# Shaping an antibody against p60 katanin

An isoleucine on a helix, with lysines nearby on either side, lies at the centre of this site on p60 katanin, an AAA family ATPase from Sulfolobaceae. The binder is an antibody Fv. Every structure and binding outcome here is a computed prediction, with no assay behind it.

Target sequence: MSAQVMLEDMARKYAILAVKADKEGKVDDAITYYKKAIEVLSQIIVLYPESVARTAYEQMINEYKKRISYLEKVLPASSDGSG

Starting binder: VH: QVQLVQSGAEVKKPGSSVKVSCKASGGTFELEIFGWVRQAPGQGLEWVGSVIPPLGSTNYARKFQGRVTITADKSSNIAYMELTSLRFEDTAVYYCARVEPVGLDPYDGKFNLAIDVWGQGTTVTVSS VL: QSALTQPPSASGSPGQSVTISCTGTYNDIGRSNSVSWYQQHAGKVPKLMIFEVSKRPSGVPDRFSGSKSGNTASLTVSGLQAEDEADYYCSSTEDYEISLVFGGGTKLTVL

Backbone model:
């Protein structure tokens, strides 16, 4: 198994954790896992800049960044103590 | 290279409980998603439920709601399925499974999931 | 809660092709690419053969292929061999849940 495949697997696992936390209203967990997914996808792009999947990685990063921004701005104080 | 090794066969009486264990090796347990699938003699595969260890989140098939508890112990790398109030129709092979997110579409609300690693199965026989 | 419908049996002669169908709802199959196929020989654990409708895990021969049209997914086994005789199950996932639904299974007989 190549390093790219292993990193893709890790990114998908962080993504599903982020989405599940998001749907459950666990805002802090959701943001944490979205950030981890972005970190792994960014690492893939650095290590494999010529990958045919690069556009897909960049699209995922952009979607997760948008979701993080939303979660940080529109659900601030009501979620920090009640989860 | 993840491997799933399950506890041994169980013979139980109606109304009792069973707890099946599944030890994971060769992977990152904290990031693995575990499911349980059962198969009664001569029957098809039936989803029981899942656990997401880092979130503690579980999903239980409606048929098992109220009778099943699925847990994970990160310190031992063991997932568990406990089924209570056993009936004769609970006689089955119970498989532990690694559930892989093979794709994700958050806008359509549907995970693309597959089971790529199966435990060897644990036969639970409910007999009086 | 959804049910996936498979024919209870299918058969073919060595060297030929057989196709096994898996029909569900728009939400089960038509909407996304969440369909997988599992092979189970008698007395053995299931094995993943196809995921994301048409992708093969490493080690699965390319004579196993998958597709979908509308709300029906299909597994095609070409170049049929005696060892392909097994039960085949399709699966899909529920919305935003770590939850699978399985078809009832198809017994494939090699004549």
């Amino acid at each position: 198994m190549s390093a790219q495949v292993m990193l893709e697997d890790m990114a998908r696992k962080y993504a599903i954790l982020a989405v599940k936390a998001d749907k459950e209203g666990k805002v802090d967990d959701a943001i944490t896992y979205y950030k981890k997914a972005i970190e792994v996808l960014s690492q893939i792009i650095v290590l494999y800049p010529e990958s045919v999947a690069r556009t897909a990685y960049e699209q995922m990063i952009n979607e997760y960044k948008k979701r993080i921004s939303y979660l940080e701005k529109v659900l601030p104080a009501s979620s920090d103590g009640s989860g | 290279q993840v491997q799933l090794v399950q506890s041994g066969a169980e013979v139980k009486k109606p109304g009792s409980s069973v707890k099946v264990s599944c030890k994971a090796s060769g992977g990152t347990f904290e990031l693995e998603i575990f499911g349980w699938v059962r198969q009664a003699p001569g029957q098809g595969l039936e989803w029981v439920g899942s656990v997401i260890p880092p979130l503690g989140s579980t999903n239980y098939a409606r048929k098992f709601q109220g009778r099943v508890t699925i847990t994970a112990d990160k310190s031992s790398n063991i997932a568990y399925m406990e089924l209570t109030s056993l009936r004769f129709e609970d006689t089955a092979v119970y498989y532990c499974a690694r559930v892989e997110p093979v794709g994700l579409d958050p806008y359509d609300g549907k995970f693309n999931l597959a089971i790529d690693v199966w435990g060897q199965g644990t036969t639970v026989t409910v007999s009086s | 809660q959804s049910a996936l419908t498979q024919p209870p049996s299918a058969s073919g002669s060595p060297g030929q092709s057989v196709t096994i169908s898996c029909t569900g709802t728009y939400n089960d199959i038509g909407r996304s690419n969440s369909v997988s196929w599992y092979q189970q020989h008698a007395g053995k654990v299931p094995k993943l053969m196809i995921f994301e409708v048409s992708k093969r895990p490493s080690g699965v021969p390319d004579r196993f292929s998958g597709s979908k049209s509308g709300n029906t997914a299909s597994l095609t086994v070409s170049g049929l061999q005696a060892e392909d005789e097994a039960d085949y199950y399709c699966s899909s996932t529920e919305d935003y849940e770590i939850s699978l639904v399985f078809g009832g299974g198809t017994k494939l007989t090699v004549l």

Numbering runs sequentially along each chain. The parent sequence means the best design so far.

## Heavy-chain F111G

Heavy-chain F111, in CDR-H3, rests on target I16 and V19. Suppose it becomes glycine: what happens to binding?

It is predicted to weaken sharply, and no reliable pose emerges. Removing the ring probably leaves these hydrophobic residues uncovered.

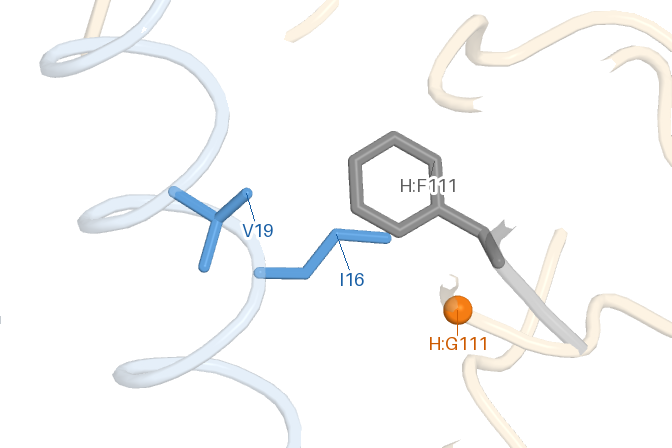
Heavy-chain F111G overlaid on the parent pose, with the old side chain gray, the new orange, and target I16 and V19 blue. Each close-up shows one of several predicted models, with close polar atoms joined by dashes; the text follows the consensus of the predictions, so the two can differ.

## Heavy-chain P101K

Heavy-chain P101, in CDR-H3, contacts target R12, K13 and I16, with a backbone hydrogen bond to R12. Which way does lysine move binding?

Steeply downward in the prediction, leaving the pose uncertain. Lysine likely loosens the loop and brings positive charge to an already positive patch.

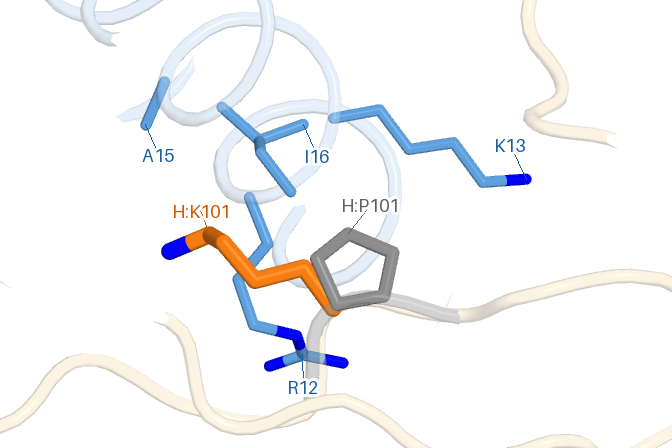
Heavy-chain P101K overlaid on the parent pose near target R12, K13 and I16.

## Heavy-chain F111Y

Is adding a hydroxyl to heavy-chain F111, the ring over target I16 and V19, harmful or helpful?

Harmful, the model suggests, and it settles on no pose. The hydroxyl may fit poorly in these nonpolar surroundings.

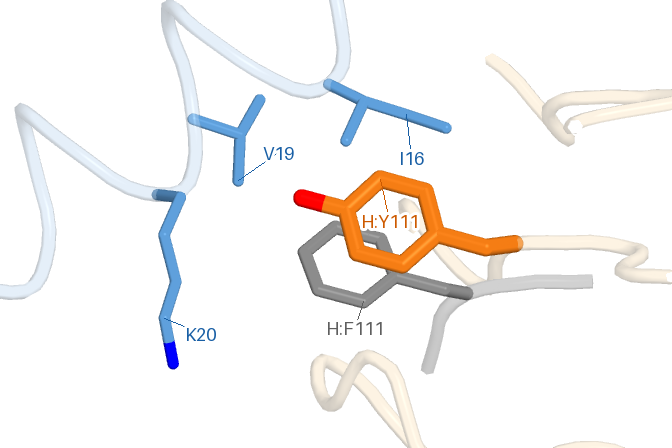
Heavy-chain F111Y beside target I16, V19 and K20.

## Heavy-chain L55D

Heavy-chain L55, in CDR-H2, nestles among target L17, K20, A21, D29 and Y33, its backbone hydrogen-bonded to K26. Does binding survive aspartate here?

No, predicted binding falls heavily, without a dependable pose. Burying a negative charge near target D29 is probably costly.

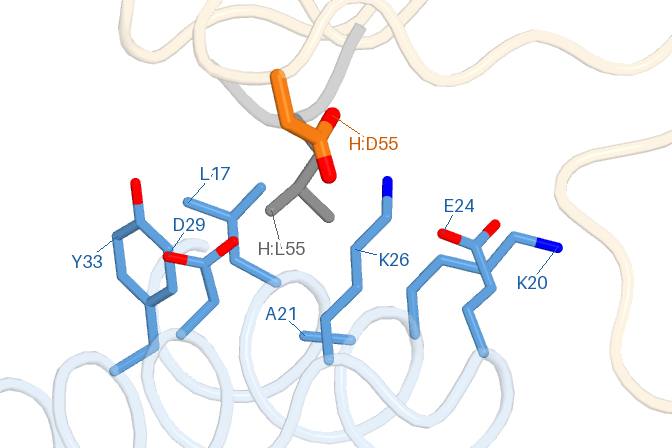
Heavy-chain L55D overlaid on the parent pose among target L17, K20, A21, D29 and Y33.

## Heavy-chain I33Y and L55H

Heavy-chain I33, in CDR-H1, touches target I16, while heavy-chain L55 fills the pocket by target L17 and A21. Would tyrosine and histidine, respectively, help or hurt?

They are expected to hurt, and the pose is unresolved. Either ring could crowd a space suited to an aliphatic side chain.

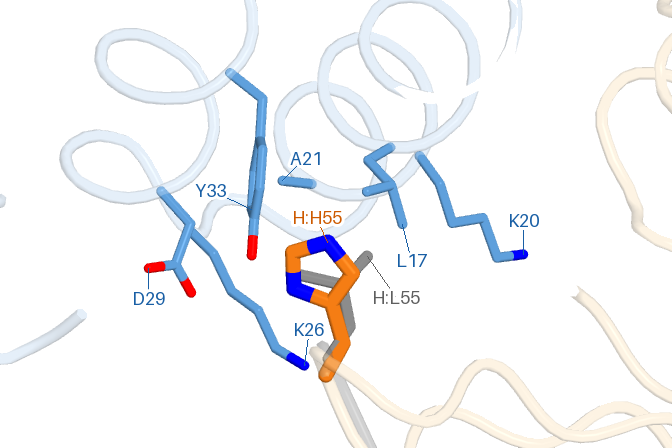
Heavy-chain L55H overlaid on the parent pose near target L17, A21 and Y33.

## Heavy-chain K110D

Heavy-chain K110, in CDR-H3, makes no lasting target contact. Does reversing its charge improve, impair or maintain binding?

Predicted binding improves greatly, and this variant becomes the parent sequence. The aspartate makes no lasting contact either, but heavy-chain P106 now meets target I16, and heavy-chain Y107 reaches target V19 and Y34. Light-chain Y96 loses its backbone hydrogen bond to target K20. The mutation may reshape the loop or ease repulsion from this lysine-rich face.

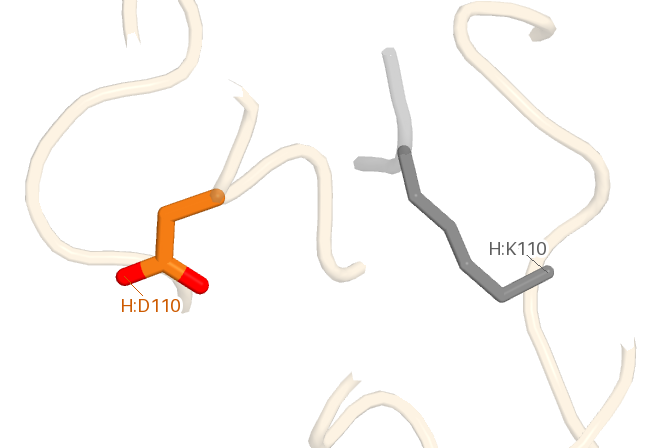
Heavy-chain K110D, with the earlier binder overlaid on the new pose and no target residue close enough to draw.

## Heavy-chain L104F

Heavy-chain L104, in CDR-H3, now lies against target M60. Suppose phenylalanine replaces it: what follows?

Binding would probably weaken considerably. The ring sits on target R12, A15 and V19 instead. Heavy-chain D105 loses target M60 and Y64, and heavy-chain S57 loses its hydrogen bond to target K26. The extra bulk seems to displace the loop.

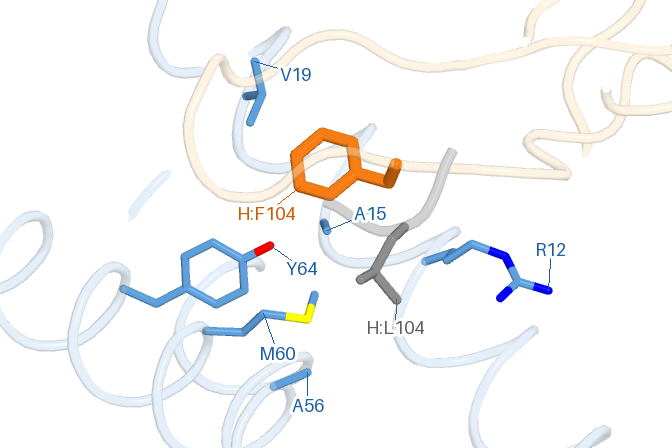
Heavy-chain L104F amid target R12, A15, V19, M60 and Y64.

## Heavy-chain E32I and L55N

Heavy-chain E32, in CDR-H1, forms a salt bridge with target K13, and heavy-chain L55 contacts target L17, K20, A21 and D29. In which direction do E32I and L55N together shift binding?

Far downward, by prediction, with no trustworthy pose. The lost charge pair, the polar amide in a leucine pocket, or both could be responsible.

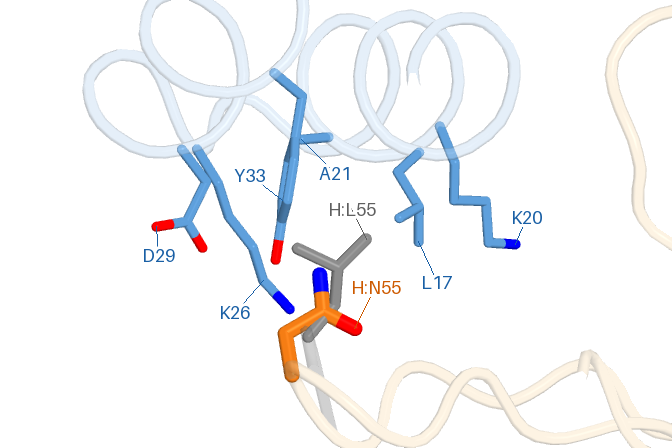
Heavy-chain L55N near target L17, K20, A21 and D29.

## Heavy-chain Y107P

Heavy-chain Y107, in CDR-H3, spans target V19, Y34, E63, Y64 and R67. Is proline harmful or helpful?

Helpful, according to the model, so the parent sequence takes it on. Proline keeps these partners except V19, and heavy-chain L104 gains target A11, R12 and L41. Heavy-chain D105 gives up contacts with target M60 and Y64, and heavy-chain P106 leaves target A15. A stiffer turn may seat the leucine more deeply.

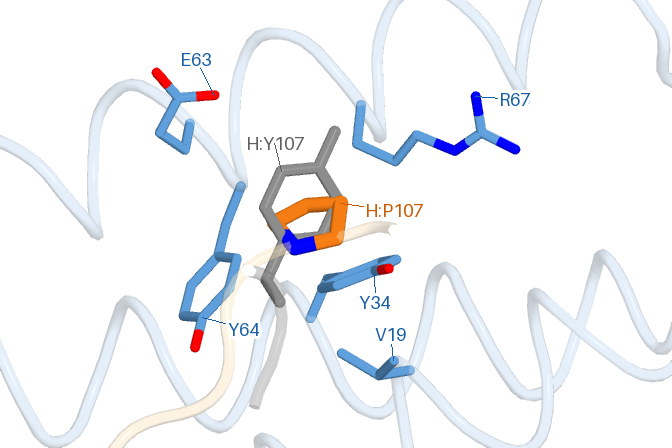
Heavy-chain Y107P beside target V19, Y34, E63, Y64 and R67.

## Heavy-chain F111H

Heavy-chain F111 now covers target I16, V19, K20 and K23. Does binding come through a change to histidine intact?

Yes, predicted binding is about the same, and the parent sequence stays. Histidine retains I16 and V19, while heavy-chain D105 also picks up V19. A flat ring no longer than phenylalanine's may suffice.

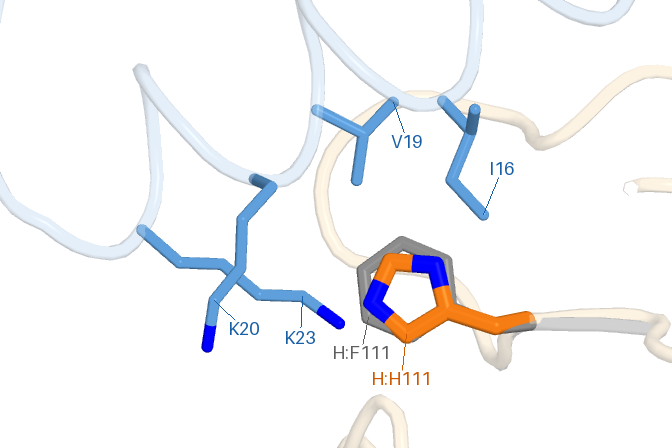
Heavy-chain F111H against target I16, V19, K20 and K23.

## Heavy-chain I52L and F111L

Heavy-chain I52, in CDR-H2, leans on target K20, and heavy-chain F111 on target I16, V19, K20 and K23. Would leucine at both positions help or hurt?

It is predicted to hurt badly. Heavy-chain L52 adds target L17, but heavy-chain L111 keeps only I16, and the bond from heavy-chain S57 to target K26 disappears. Losing the ring is a plausible cause, though neither mutation is tested alone.

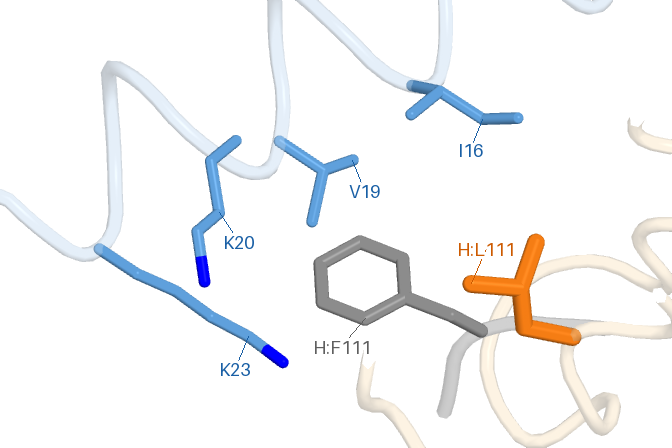
Heavy-chain F111L near target I16, V19, K20 and K23.

## Heavy-chain L31A

Heavy-chain L31, in CDR-H1, sits against target Y14. Does alanine improve, impair or maintain binding?

It likely impairs binding severely. Alanine touches target K13 and L17 instead, heavy-chain P54 leaves target L17, and heavy-chain L104 leaves target L41. Leucine's reach to Y14 may steady the whole interface.

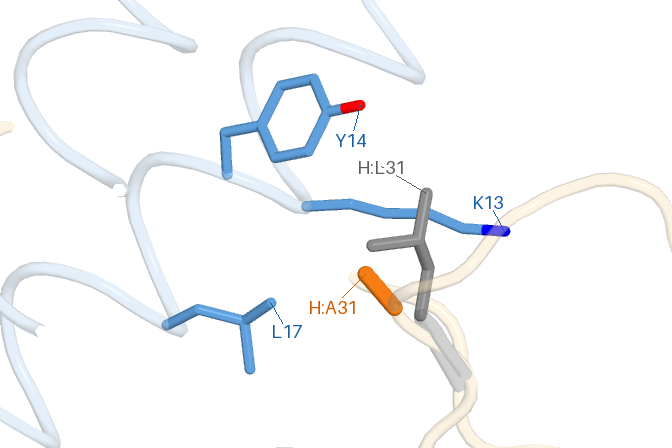
Heavy-chain L31A beside target K13, Y14 and L17.

## Light-chain Y96T

Light-chain Y96, in CDR-L3, only grazes target K23. Suppose it becomes threonine: how does binding respond?

Little change is expected, and the parent sequence is kept. Threonine merely brushes target K20 and K23, suggesting that the ring contributes little.

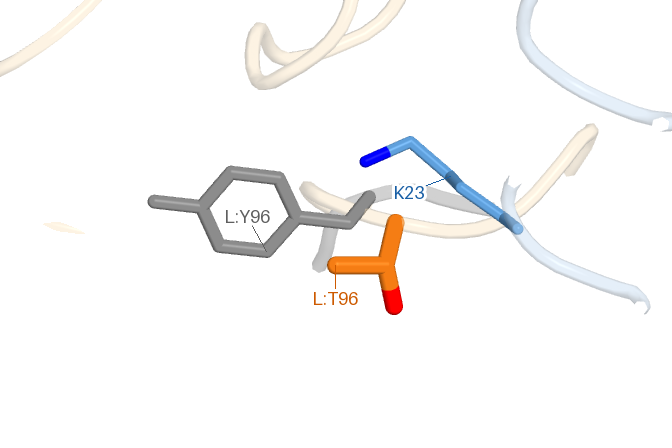
Light-chain Y96T near target K23.

## Heavy-chain P54A and light-chain Y96S

Heavy-chain P54, in CDR-H2, contacts target L17, while light-chain Y96 skims target K23. Which way does binding go with alanine and serine, respectively?

Upward in the prediction, and both enter the parent sequence. Each keeps its predecessor's contact. Heavy-chain E100 moves away from the like-charged target D9, and heavy-chain P101 leaves target K13. Reduced repulsion may contribute, but neither mutation can be credited individually.

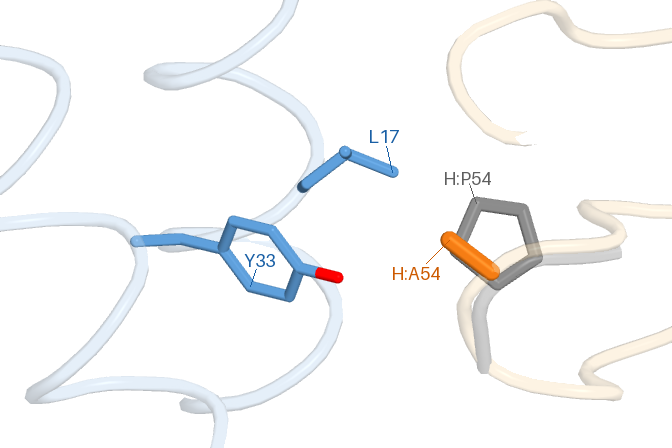
Heavy-chain P54A beside target L17 and Y33.

## Heavy-chain P107I

Heavy-chain P107 fits against target Y34, E63, Y64 and R67. Is isoleucine harmful or helpful?

Very harmful, the model indicates. Isoleucine finds no stable partner, heavy-chain L104 loses target A11 and L41, and heavy-chain D105 loses its backbone bond to target Y64. Branching near the backbone may disfavor a loop shape that tyrosine permits and proline reinforces.

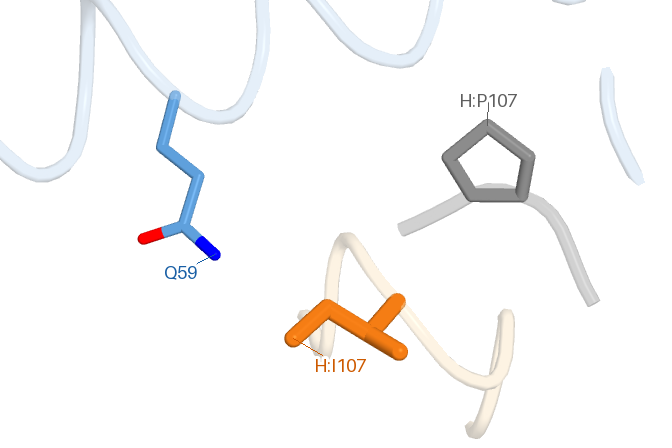
Heavy-chain P107I near target Q59, with the earlier binder overlaid on the new pose.

## Heavy-chain E100K and P107I

Heavy-chain E100, in CDR-H3, pairs with target K13, and heavy-chain P107 contacts target Y34, E63, Y64 and R67. Does binding survive E100K and P107I together?

No, it is predicted to weaken, though less than with P107I alone. Isoleucine is again disengaged, heavy-chain L104 again loses target A11 and L41, and heavy-chain A54 leaves target L17. The lysine forms a salt bridge with target D9, which may partly compensate.

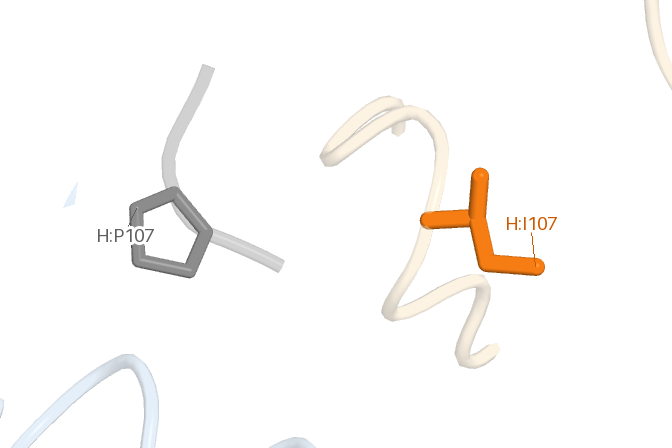
Heavy-chain P107I, with the earlier binder overlaid on the new pose and no target residue within drawing range.

## What the target wants

The best design carries heavy-chain P54A, Y107P and K110D with light-chain Y96S. Its modelled interface is confident, and its predicted binding is far better than at the start.

Final binder: VH: QVQLVQSGAEVKKPGSSVKVSCKASGGTFELEIFGWVRQAPGQGLEWVGSVIPALGSTNYARKFQGRVTITADKSSNIAYMELTSLRFEDTAVYYCARVEPVGLDPPDGDFNLAIDVWGQGTTVTVSS VL: QSALTQPPSASGSPGQSVTISCTGTYNDIGRSNSVSWYQQHAGKVPKLMIFEVSKRPSGVPDRFSGSKSGNTASLTVSGLQAEDEADYYCSSTEDSEISLVFGGGTKLTVL

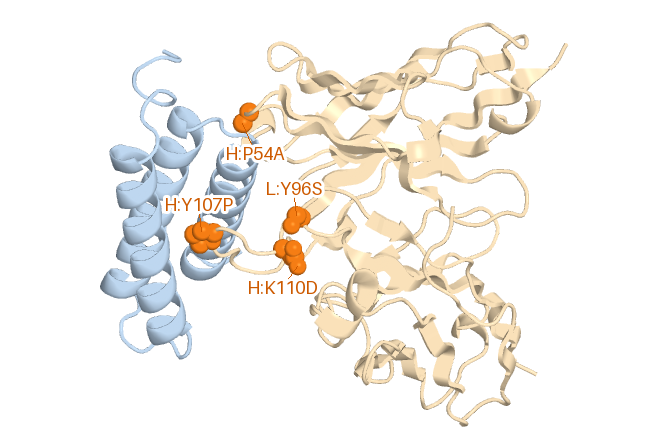
The final complex, with the target pale blue, the binder pale orange and the mutated side chains as orange spheres.

The predictions favor nonpolar cover along the target helix bearing I16. On the heavy chain, that means leucine at 31 against target Y14, leucine at 55 by target L17 and A21, and phenylalanine or histidine at 111 over target I16 and V19. In CDR-H3, they favor proline at 101, leucine at 104 reaching target L41 and M60, and proline at 107 against target Y34 and Y64.

Acidic residues appear to suit this basic face. Heavy-chain E32 and E100 pair with target K13, light-chain E97 pairs with target K20, and aspartate is preferred to lysine at heavy-chain 110 even without steady contact. Small residues are accommodated at heavy-chain 54 and light-chain 96.

On the heavy chain, the predictions argue against alanine at 31, lysine at 101, phenylalanine at 104, isoleucine at 107, and glycine or tyrosine at 111. They also disfavor aspartate at 55, and possibly other polar residues there.